Our target is a bacterial DUF4160 domain-containing protein: MPTILNINGFRFVIWPSDHEPPHVHVFKGKGEAKVYIGSGEMAPSFVLIHDLTKREARQIWDIVAEHQNQLLNAWEGIHGNLDN

Our binder starts as this 126-residue nanobody: QVQLVESGGGPVEAGGSLRLSCAASGRASSLQQFAWFRQAPGKEREFLSVLNWKTGSTSIADSVKGRFTMSRDPAKITVYLQMNGLKPEDTAVYYCAAISIPFVFAERLSRYFDDWGQGTQVTVSS

Structure prediction before any mutation:
Amino acid sequence: MPTILNINGFRFVIWPSDHEPPHVHVFKGKGEAKVYIGSGEMAPSFVLIHDLTKREARQIWDIVAEHQNQLLNAWEGIHGNLDN
Amino acid sequence: QVQLVESGGGPVEAGGSLRLSCAASGRASSLQQFAWFRQAPGKEREFLSVLNWKTGSTSIADSVKGRFTMSRDPAKITVYLQMNGLKPEDTAVYYCAAISIPFVFAERLSRYFDDWGQGTQVTVSS
Repeated sequence: MPTILNINGFRFVIWPSDHEPPHVHVFKGKGEAKVYIGSGEMAPSFVLIHDLTKREARQIWDIVAEHQNQLLNAWEGIHGNLDN
Repeated sequence: QVQLVESGGGPVEAGGSLRLSCAASGRASSLQQFAWFRQAPGKEREFLSVLNWKTGSTSIADSVKGRFTMSRDPAKITVYLQMNGLKPEDTAVYYCAAISIPFVFAERLSRYFDDWGQGTQVTVSS
């Protein structure tokens, strides 16, 4: 299970089996979220949230926005062709 | 925070149309989203539609897709819910809500919405 980021107790995971627009799964304790990563002009957006507080949701969004390029690169590395 | 005021509800005959308005005021973020929910007597609050304020893009619940559409007027800082082909089961109090974290769909996510209007009654008679 490839964890891409581990920040403030949140684990950000990209599944090899996912087929939808680039997204990341986020886990903390019982909490879970799925977030479309977005791209340059397009901000991240939540697809689902379970057992996370409003504050935790804001923190997750901020982290995804801050690391958007890193997460997109990881998505491409897992699901697309890698160019050196 | 935003203040929200809904209007445009009222009685309507089955098959008819209504347009609800939600006027917003106060501080809005560039990530602001607005949503319509409804609540029939004795039922849970139901998500209908969400609009991203910056882009104007919308998502609509399957239960009302094809009949309801959401739109905005940026000049008036107002969002709308156009309701066509109304049925008695659409009878409910309709609420406008606002949140500053973008969601694709807001089903079962009402607790994350920061601001709510007082609601407007829609009553559809046969």

We number each chain sequentially, without an antibody scheme. On the target, the site takes in strand residues Tyr36 and Ser45 through Ile49, loop residues Ala43, Pro44, Leu52 and Thr53, and a helical face bearing Lys54, Ala57, Arg58 and Trp61. Every structure and every shift in binding here is computed rather than measured. We compare each variant with the baseline, the best design so far.

## Variant 1: Y112T

We begin in the binder's CDR3 loop with Y112T. The starting design has no reliable placement, so Tyr112 has no assigned partners. Relative to the baseline, the change weakens the predicted association. The variant cannot be placed either, so contacts offer no explanation, and we keep tyrosine.

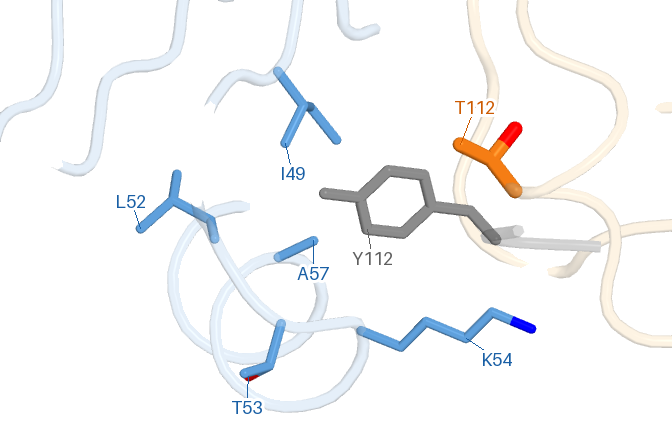
Here is Y112T, old side chain gray and new orange, with target Ile49, Leu52, Thr53, Lys54 and Ala57 in blue. These views use one predicted model apiece and draw its polar contacts as dashes; the text follows the consensus of the predictions, so the two can differ.

## Variant 2: Y112M

Y112M swaps the same tyrosine for a flexible, nonpolar chain. This binder is a weaker predicted hit than the baseline and still has no clear pose. Both replacements remove the ring, which may be what matters.

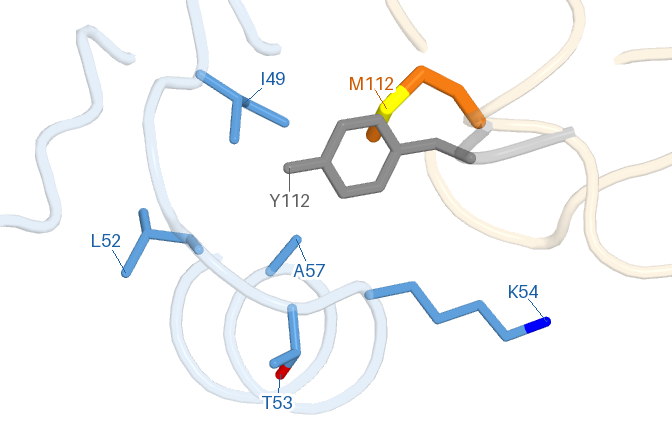
Y112M appears beside target Ile49, Lys54 and Ala57.

## Variant 3: P102L

P102L replaces a CDR3 proline, whose partners are likewise unknown. It makes predicted binding stronger and becomes our baseline. Now we have a pose: Leu102 rests against target Pro44 and Ser45, and its backbone hydrogen-bonds to that of target Phe46. Proline lacks an amide hydrogen and constrains the chain, so replacing it plausibly lets CDR3 pair with the target strand.

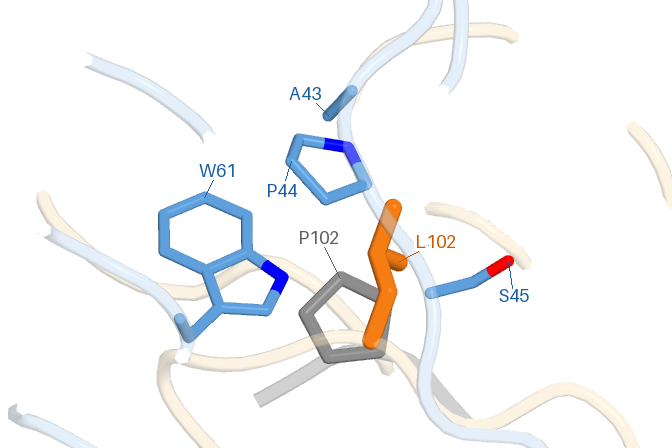
P102L is shown with target Ala43, Pro44, Ser45 and Trp61.

## Variant 4: L102W

L102W puts tryptophan where leucine meets target Pro44, Ser45 and Phe46. The computed effect on binding is strongly unfavorable. The pose becomes uncertain, perhaps because the large indole cannot fit while the backbones stay paired. Leucine stays.

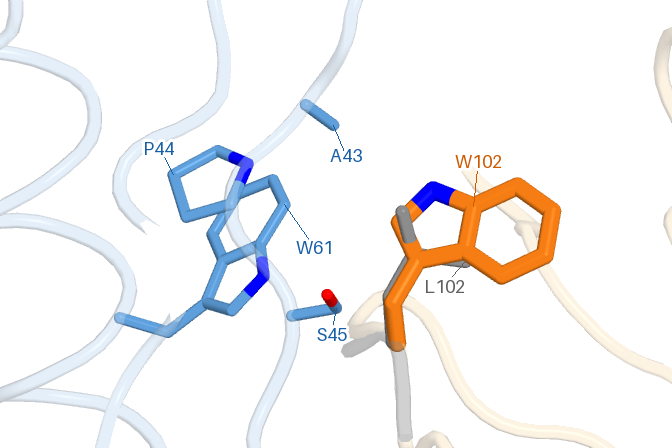
We see L102W with target Pro44, Ser45 and Trp61.

## Variant 5: Y112F

Y112F removes the hydroxyl from Tyr112, which now lies against target Ile49, Thr53, Lys54 and Ala57 and hydrogen-bonds to the Leu52 backbone. This form is predicted to perform on a par with the baseline. Phenylalanine loses that bond and the Thr53 contact but keeps the rest, suggesting that the ring does most of the work. We retain tyrosine.

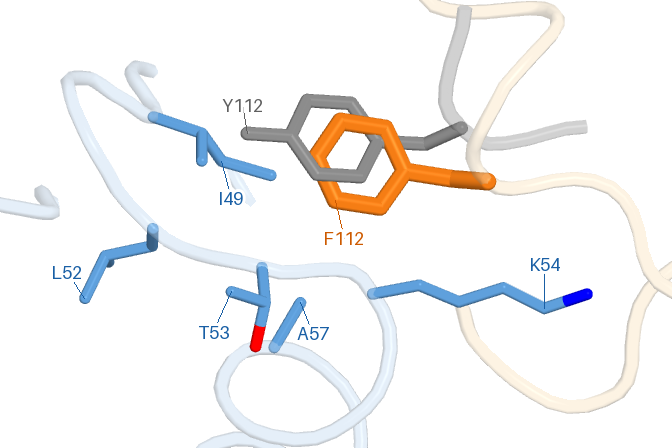
Target Ile49, Leu52, Thr53, Lys54 and Ala57 frame Y112F.

## Variant 6: L102F

With L102F, a phenyl ring replaces the leucine beside target Pro44 and Ser45. The modelled association weakens, so we keep the baseline. No dependable pose emerges; as with tryptophan, a rigid ring may fit less well than a compact, branched chain.

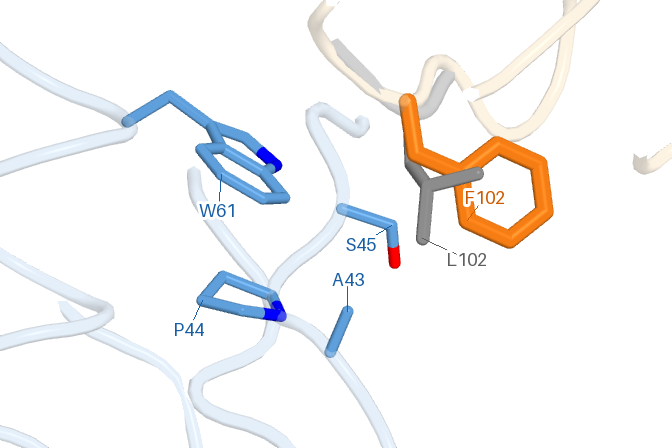
This view shows L102F with target Ala43, Pro44 and Ser45.

## Variant 7: F103Y and Y112H

F103Y adds a hydroxyl to a CDR3 ring touching target Phe46 and Ile49, while Y112H replaces the tyrosine between target Ile49 and the helix. We get a far weaker predicted hit, with no settled pose, and keep neither. Both changes add polarity against largely nonpolar surfaces, a possible cost that we cannot divide between them.

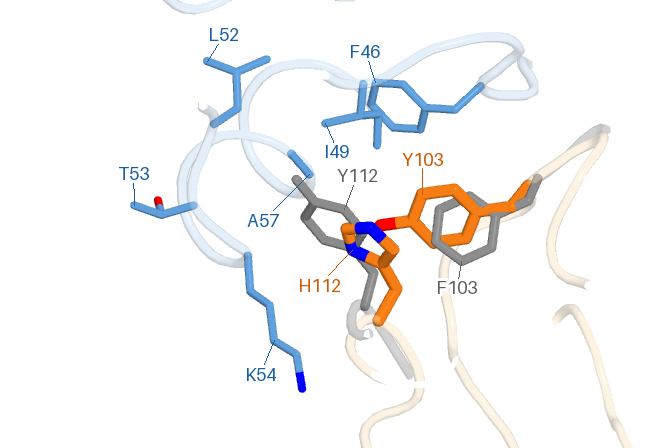
F103Y and Y112H appear with target Phe46, Ile49, Leu52 and Lys54.

## Variant 8: L102H and F103R

L102H and F103R alter neighbors that together cover target Pro44, Ser45, Phe46 and Ile49. The pair makes predicted binding much weaker and is dropped. The binder cannot be placed reliably. Burying a polar ring or a charge could be costly, though either change might be responsible.

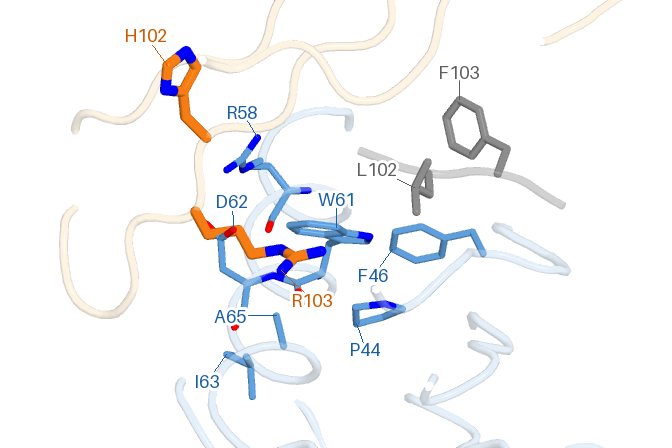
L102H and F103R are overlaid on the earlier pose, with target Pro44, Phe46, Arg58 and Trp61.

## Variant 9: Y112R

Y112R puts a positive charge where tyrosine meets target Ile49, Lys54 and their neighbors. The predicted effect is strongly unfavorable, and tyrosine stays. With no trustworthy pose, we can only infer that losing the ring hurts, possibly compounded by repulsion from target Lys54.

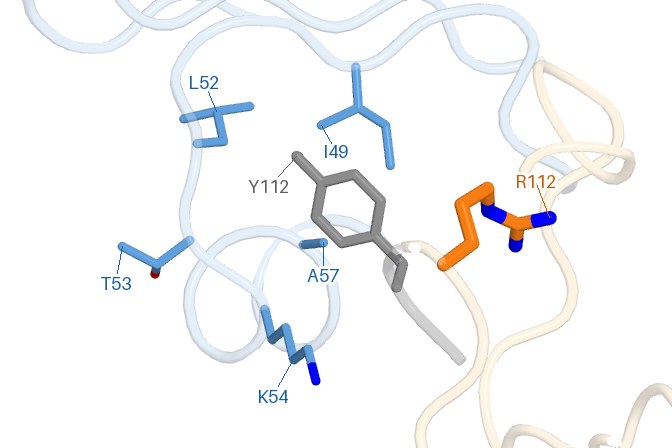
Y112R is laid onto the earlier pose beside target Ile49, Lys54 and Ala57.

## Variant 10: F103V

F103V shrinks the side chain lying on target Phe46 and Ile49. This form is expected to perform about as well as the baseline, which we keep. Valine reaches both partners. Binder Ala106 gains contact with target Ile49, while binder Val104 loses target Tyr36, Phe46 and Val47. A ring seems dispensable at 103, with the loop's contacts shifting to little net effect.

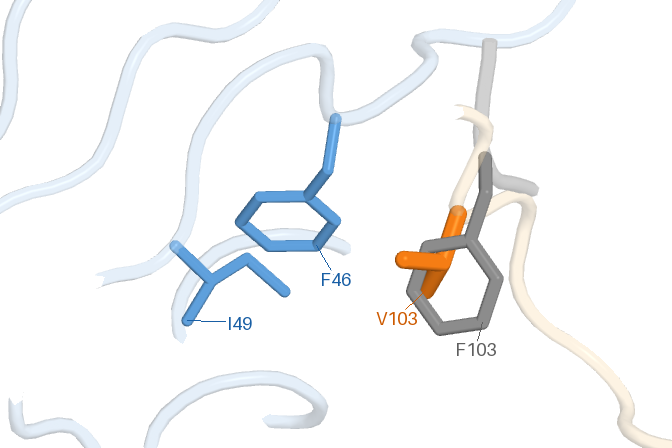
F103V is drawn with target Phe46 and Ile49.

## Variant 11: I101Y

I101Y changes a CDR3 isoleucine that bridges the target's strand and helix, touching Phe46, Ala57, Arg58 and Trp61. Relative to the baseline, the predicted association weakens. The pose is no longer clear, perhaps because tyrosine is too long for this nook, and we keep isoleucine.

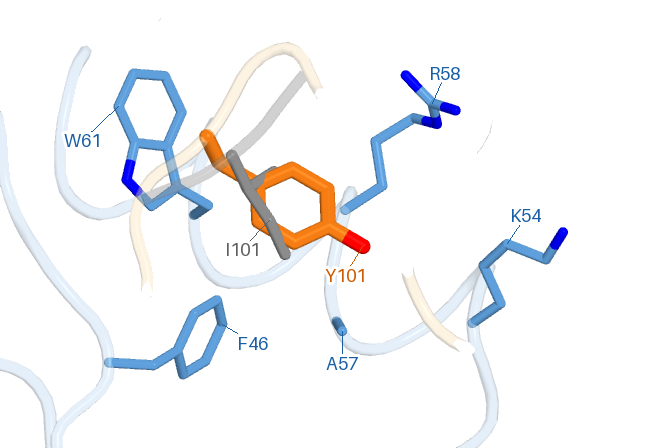
I101Y appears among target Phe46, Ala57, Arg58 and Trp61.

## Variant 12: R108L

R108L removes a CDR3 charge that has no consistent target partner. The binder is a comparable predicted hit, and the baseline stands. Leucine finds no steady partner either, which may explain the tie. A salt bridge appears between binder Asp114 and target Arg58, without evident benefit.

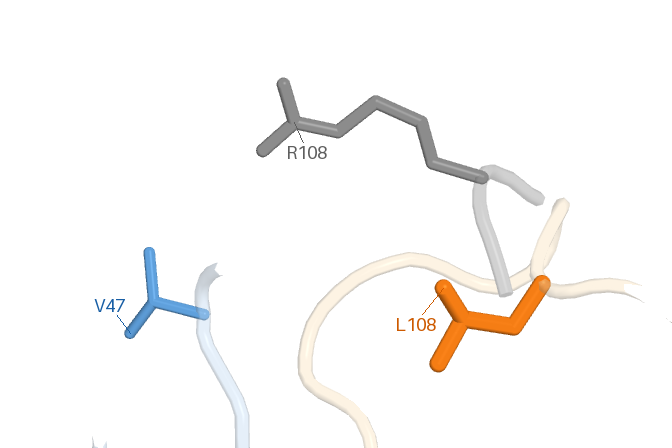
R108L is shown with target Val47.

## Variant 13: F103Y and D114K

F103Y again alters the ring on target Phe46 and Ile49, while D114K reverses a CDR3 charge that just grazes target Lys54. Together they make computed binding much weaker, leave the pose unresolved and are discarded. A buried hydroxyl or repulsion from the target's basic helical face could be responsible; neither change is tested alone.

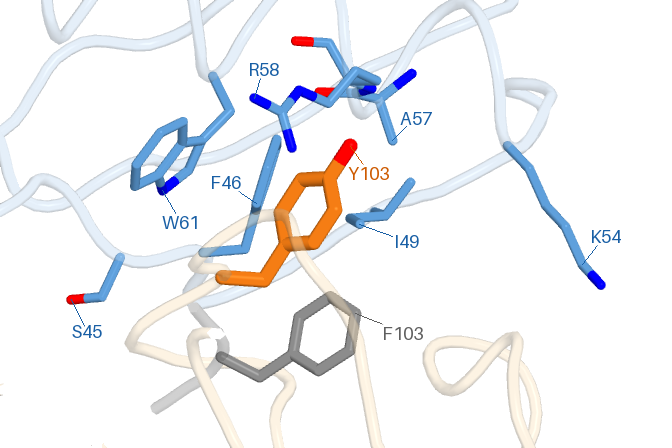
F103Y is overlaid on the earlier pose, with target Phe46, Ile49, Lys54 and Arg58.

## Variant 14: L102F and R111G

L102F replaces the leucine on target Pro44 and Ser45, and R111G removes a CDR3 side chain that brushes target Lys54. The predicted effect is unfavorable, with no reliable pose, so we keep neither. L102F already fares worse alone, and glycine evidently fails to rescue it.

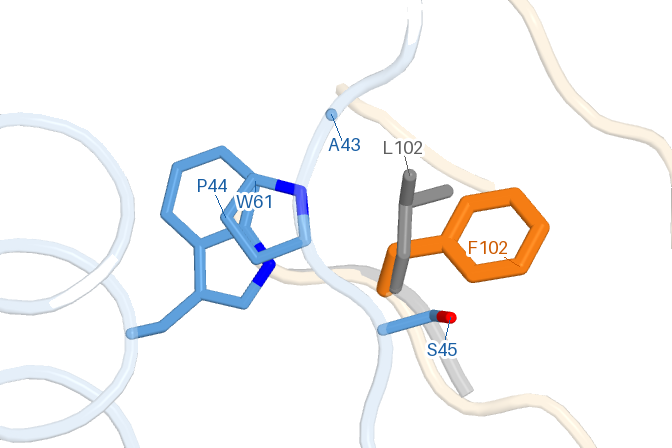
Here is L102F with target Pro44, Ser45 and Trp61.

## Variant 15: D114W

D114W puts a bulky aromatic in place of the aspartate at the edge of target Lys54. This form is predicted to perform far worse than the baseline and cannot be placed securely. So faint an original contact hardly explains the loss, though bulk or the missing negative charge might. Aspartate stays.

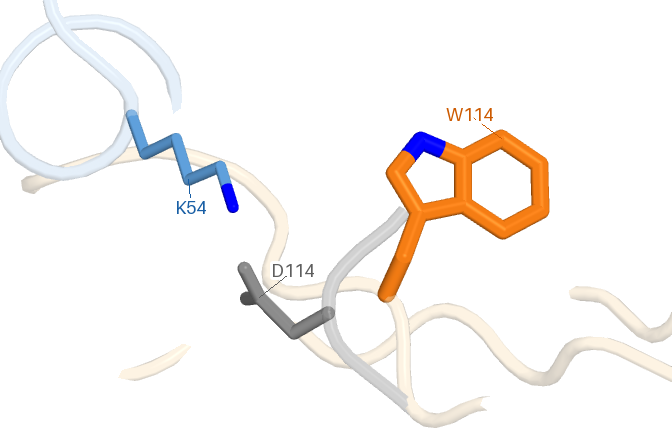
D114W is laid onto the earlier pose with target Lys54.

## Variant 16: I101W

I101W enlarges the residue nestled among target Phe46, Ala57, Arg58 and Trp61. It greatly weakens the predicted association, and the baseline stands. We again have no firm pose. Tryptophan costs more than tyrosine here, consistent with limited room.

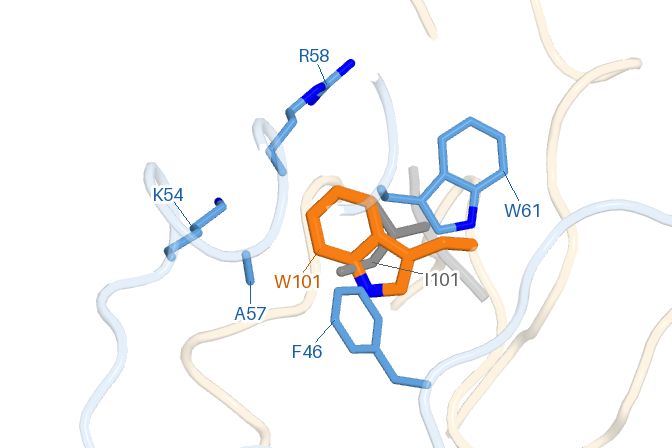
Target Phe46, Ala57, Arg58 and Trp61 accompany I101W.

## Variant 17: F103M and L109F

F103M replaces the ring on target Phe46 and Ile49, while L109F enlarges a CDR3 leucine that also touches Ile49. This binder is a far stronger predicted hit, and both changes enter the baseline. Met103 keeps only target Ile49, Phe109 reaches target Leu48 as well as Ile49, and binder Ile101 loses target Ala57. Broader coverage of the strand may help, as may flexibility at 103, but we cannot credit either change alone.

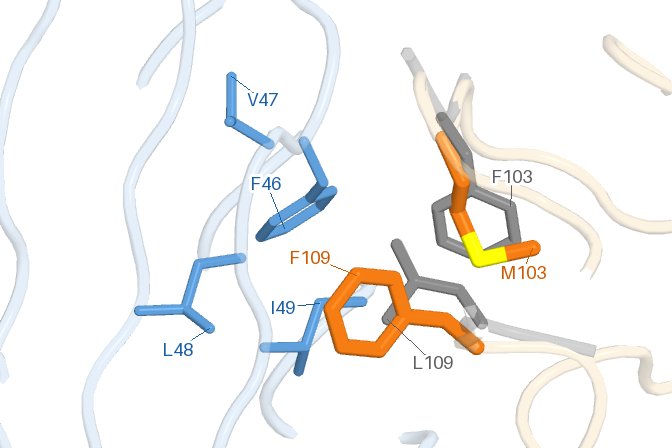
F103M and L109F appear with target Phe46, Val47, Leu48 and Ile49.

## Variant 18: F109Y

F109Y adds a hydroxyl to the ring resting on target Leu48 and Ile49. It makes predicted binding stronger, and we carry it forward. Tyr109 preserves both contacts and adds a hydrogen bond to the target's Ile49 backbone. That is the likely gain, since a polar group can repay the cost of leaving water when it finds a partner.

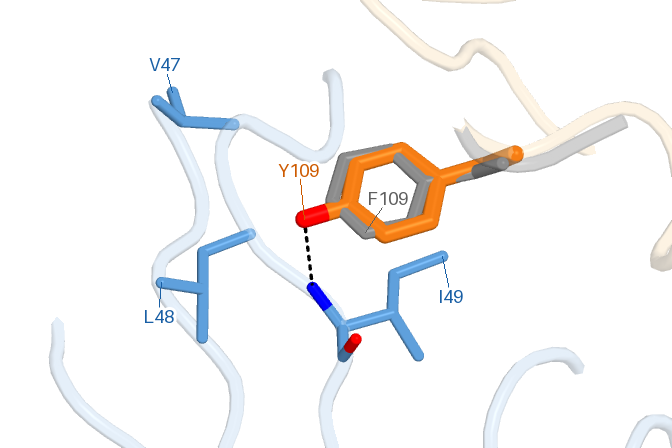
We see F109Y with target Val47, Leu48 and Ile49.

## Variant 19: M103L

M103L exchanges the methionine on target Ile49 for a branched side chain. This form is predicted to perform better than the baseline, and we adopt it. Leu103 only skims target Phe46 and Ile49, so contacts do not explain the gain. Perhaps the less flexible side chain helps organize the loop.

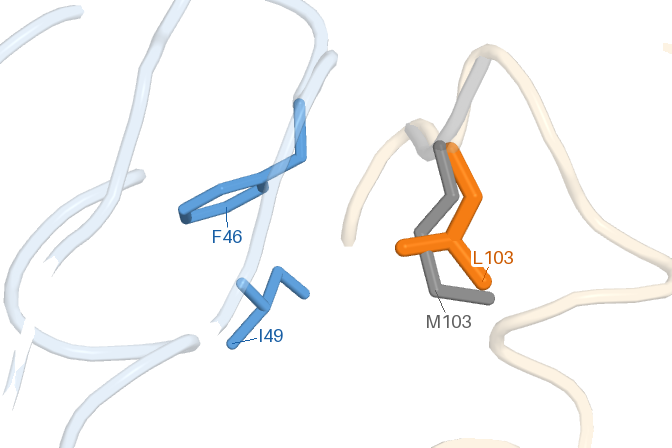
M103L is drawn beside target Phe46 and Ile49.

## The design and its interface

Our best design carries P102L, F103L and L109Y, and is predicted to bind far better than the start, with a confidently modelled interface: QVQLVESGGGPVEAGGSLRLSCAASGRASSLQQFAWFRQAPGKEREFLSVLNWKTGSTSIADSVKGRFTMSRDPAKITVYLQMNGLKPEDTAVYYCAAISILLVFAERYSRYFDDWGQGTQVTVSS

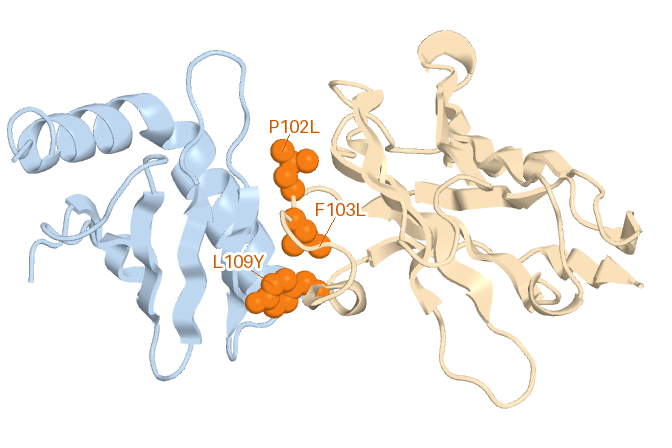
The whole complex shows the target in pale blue and the binder in pale orange, with side chains that differ from the start as orange spheres.

So what does this target want? The predictions favor a CDR3 that pairs with its strand, with binder Leu102 and Val104 making backbone hydrogen bonds to target Phe46. Nonpolar packing surrounds that pairing: binder Val104 and Phe105 cover target Val47, while binder Ile101 joins Gln32 of CDR1 against target Trp61.

They favor branched aliphatic side chains in the binder's 101 to 103 stretch: isoleucine, leucine and leucine, with 103 the most tolerant. Farther along, they favor aromatic rings against target Ile49. Tyrosine is preferred at 109, where it gains a hydrogen bond to the target backbone, while tyrosine or phenylalanine serves at 112.

They argue against proline at 102, bulky rings at 101 or 102, losing the ring at 112, and replacing Asp114 with tryptophan. Polar groups at 103 and a positive charge at 114 also look risky, though we see those only in paired changes.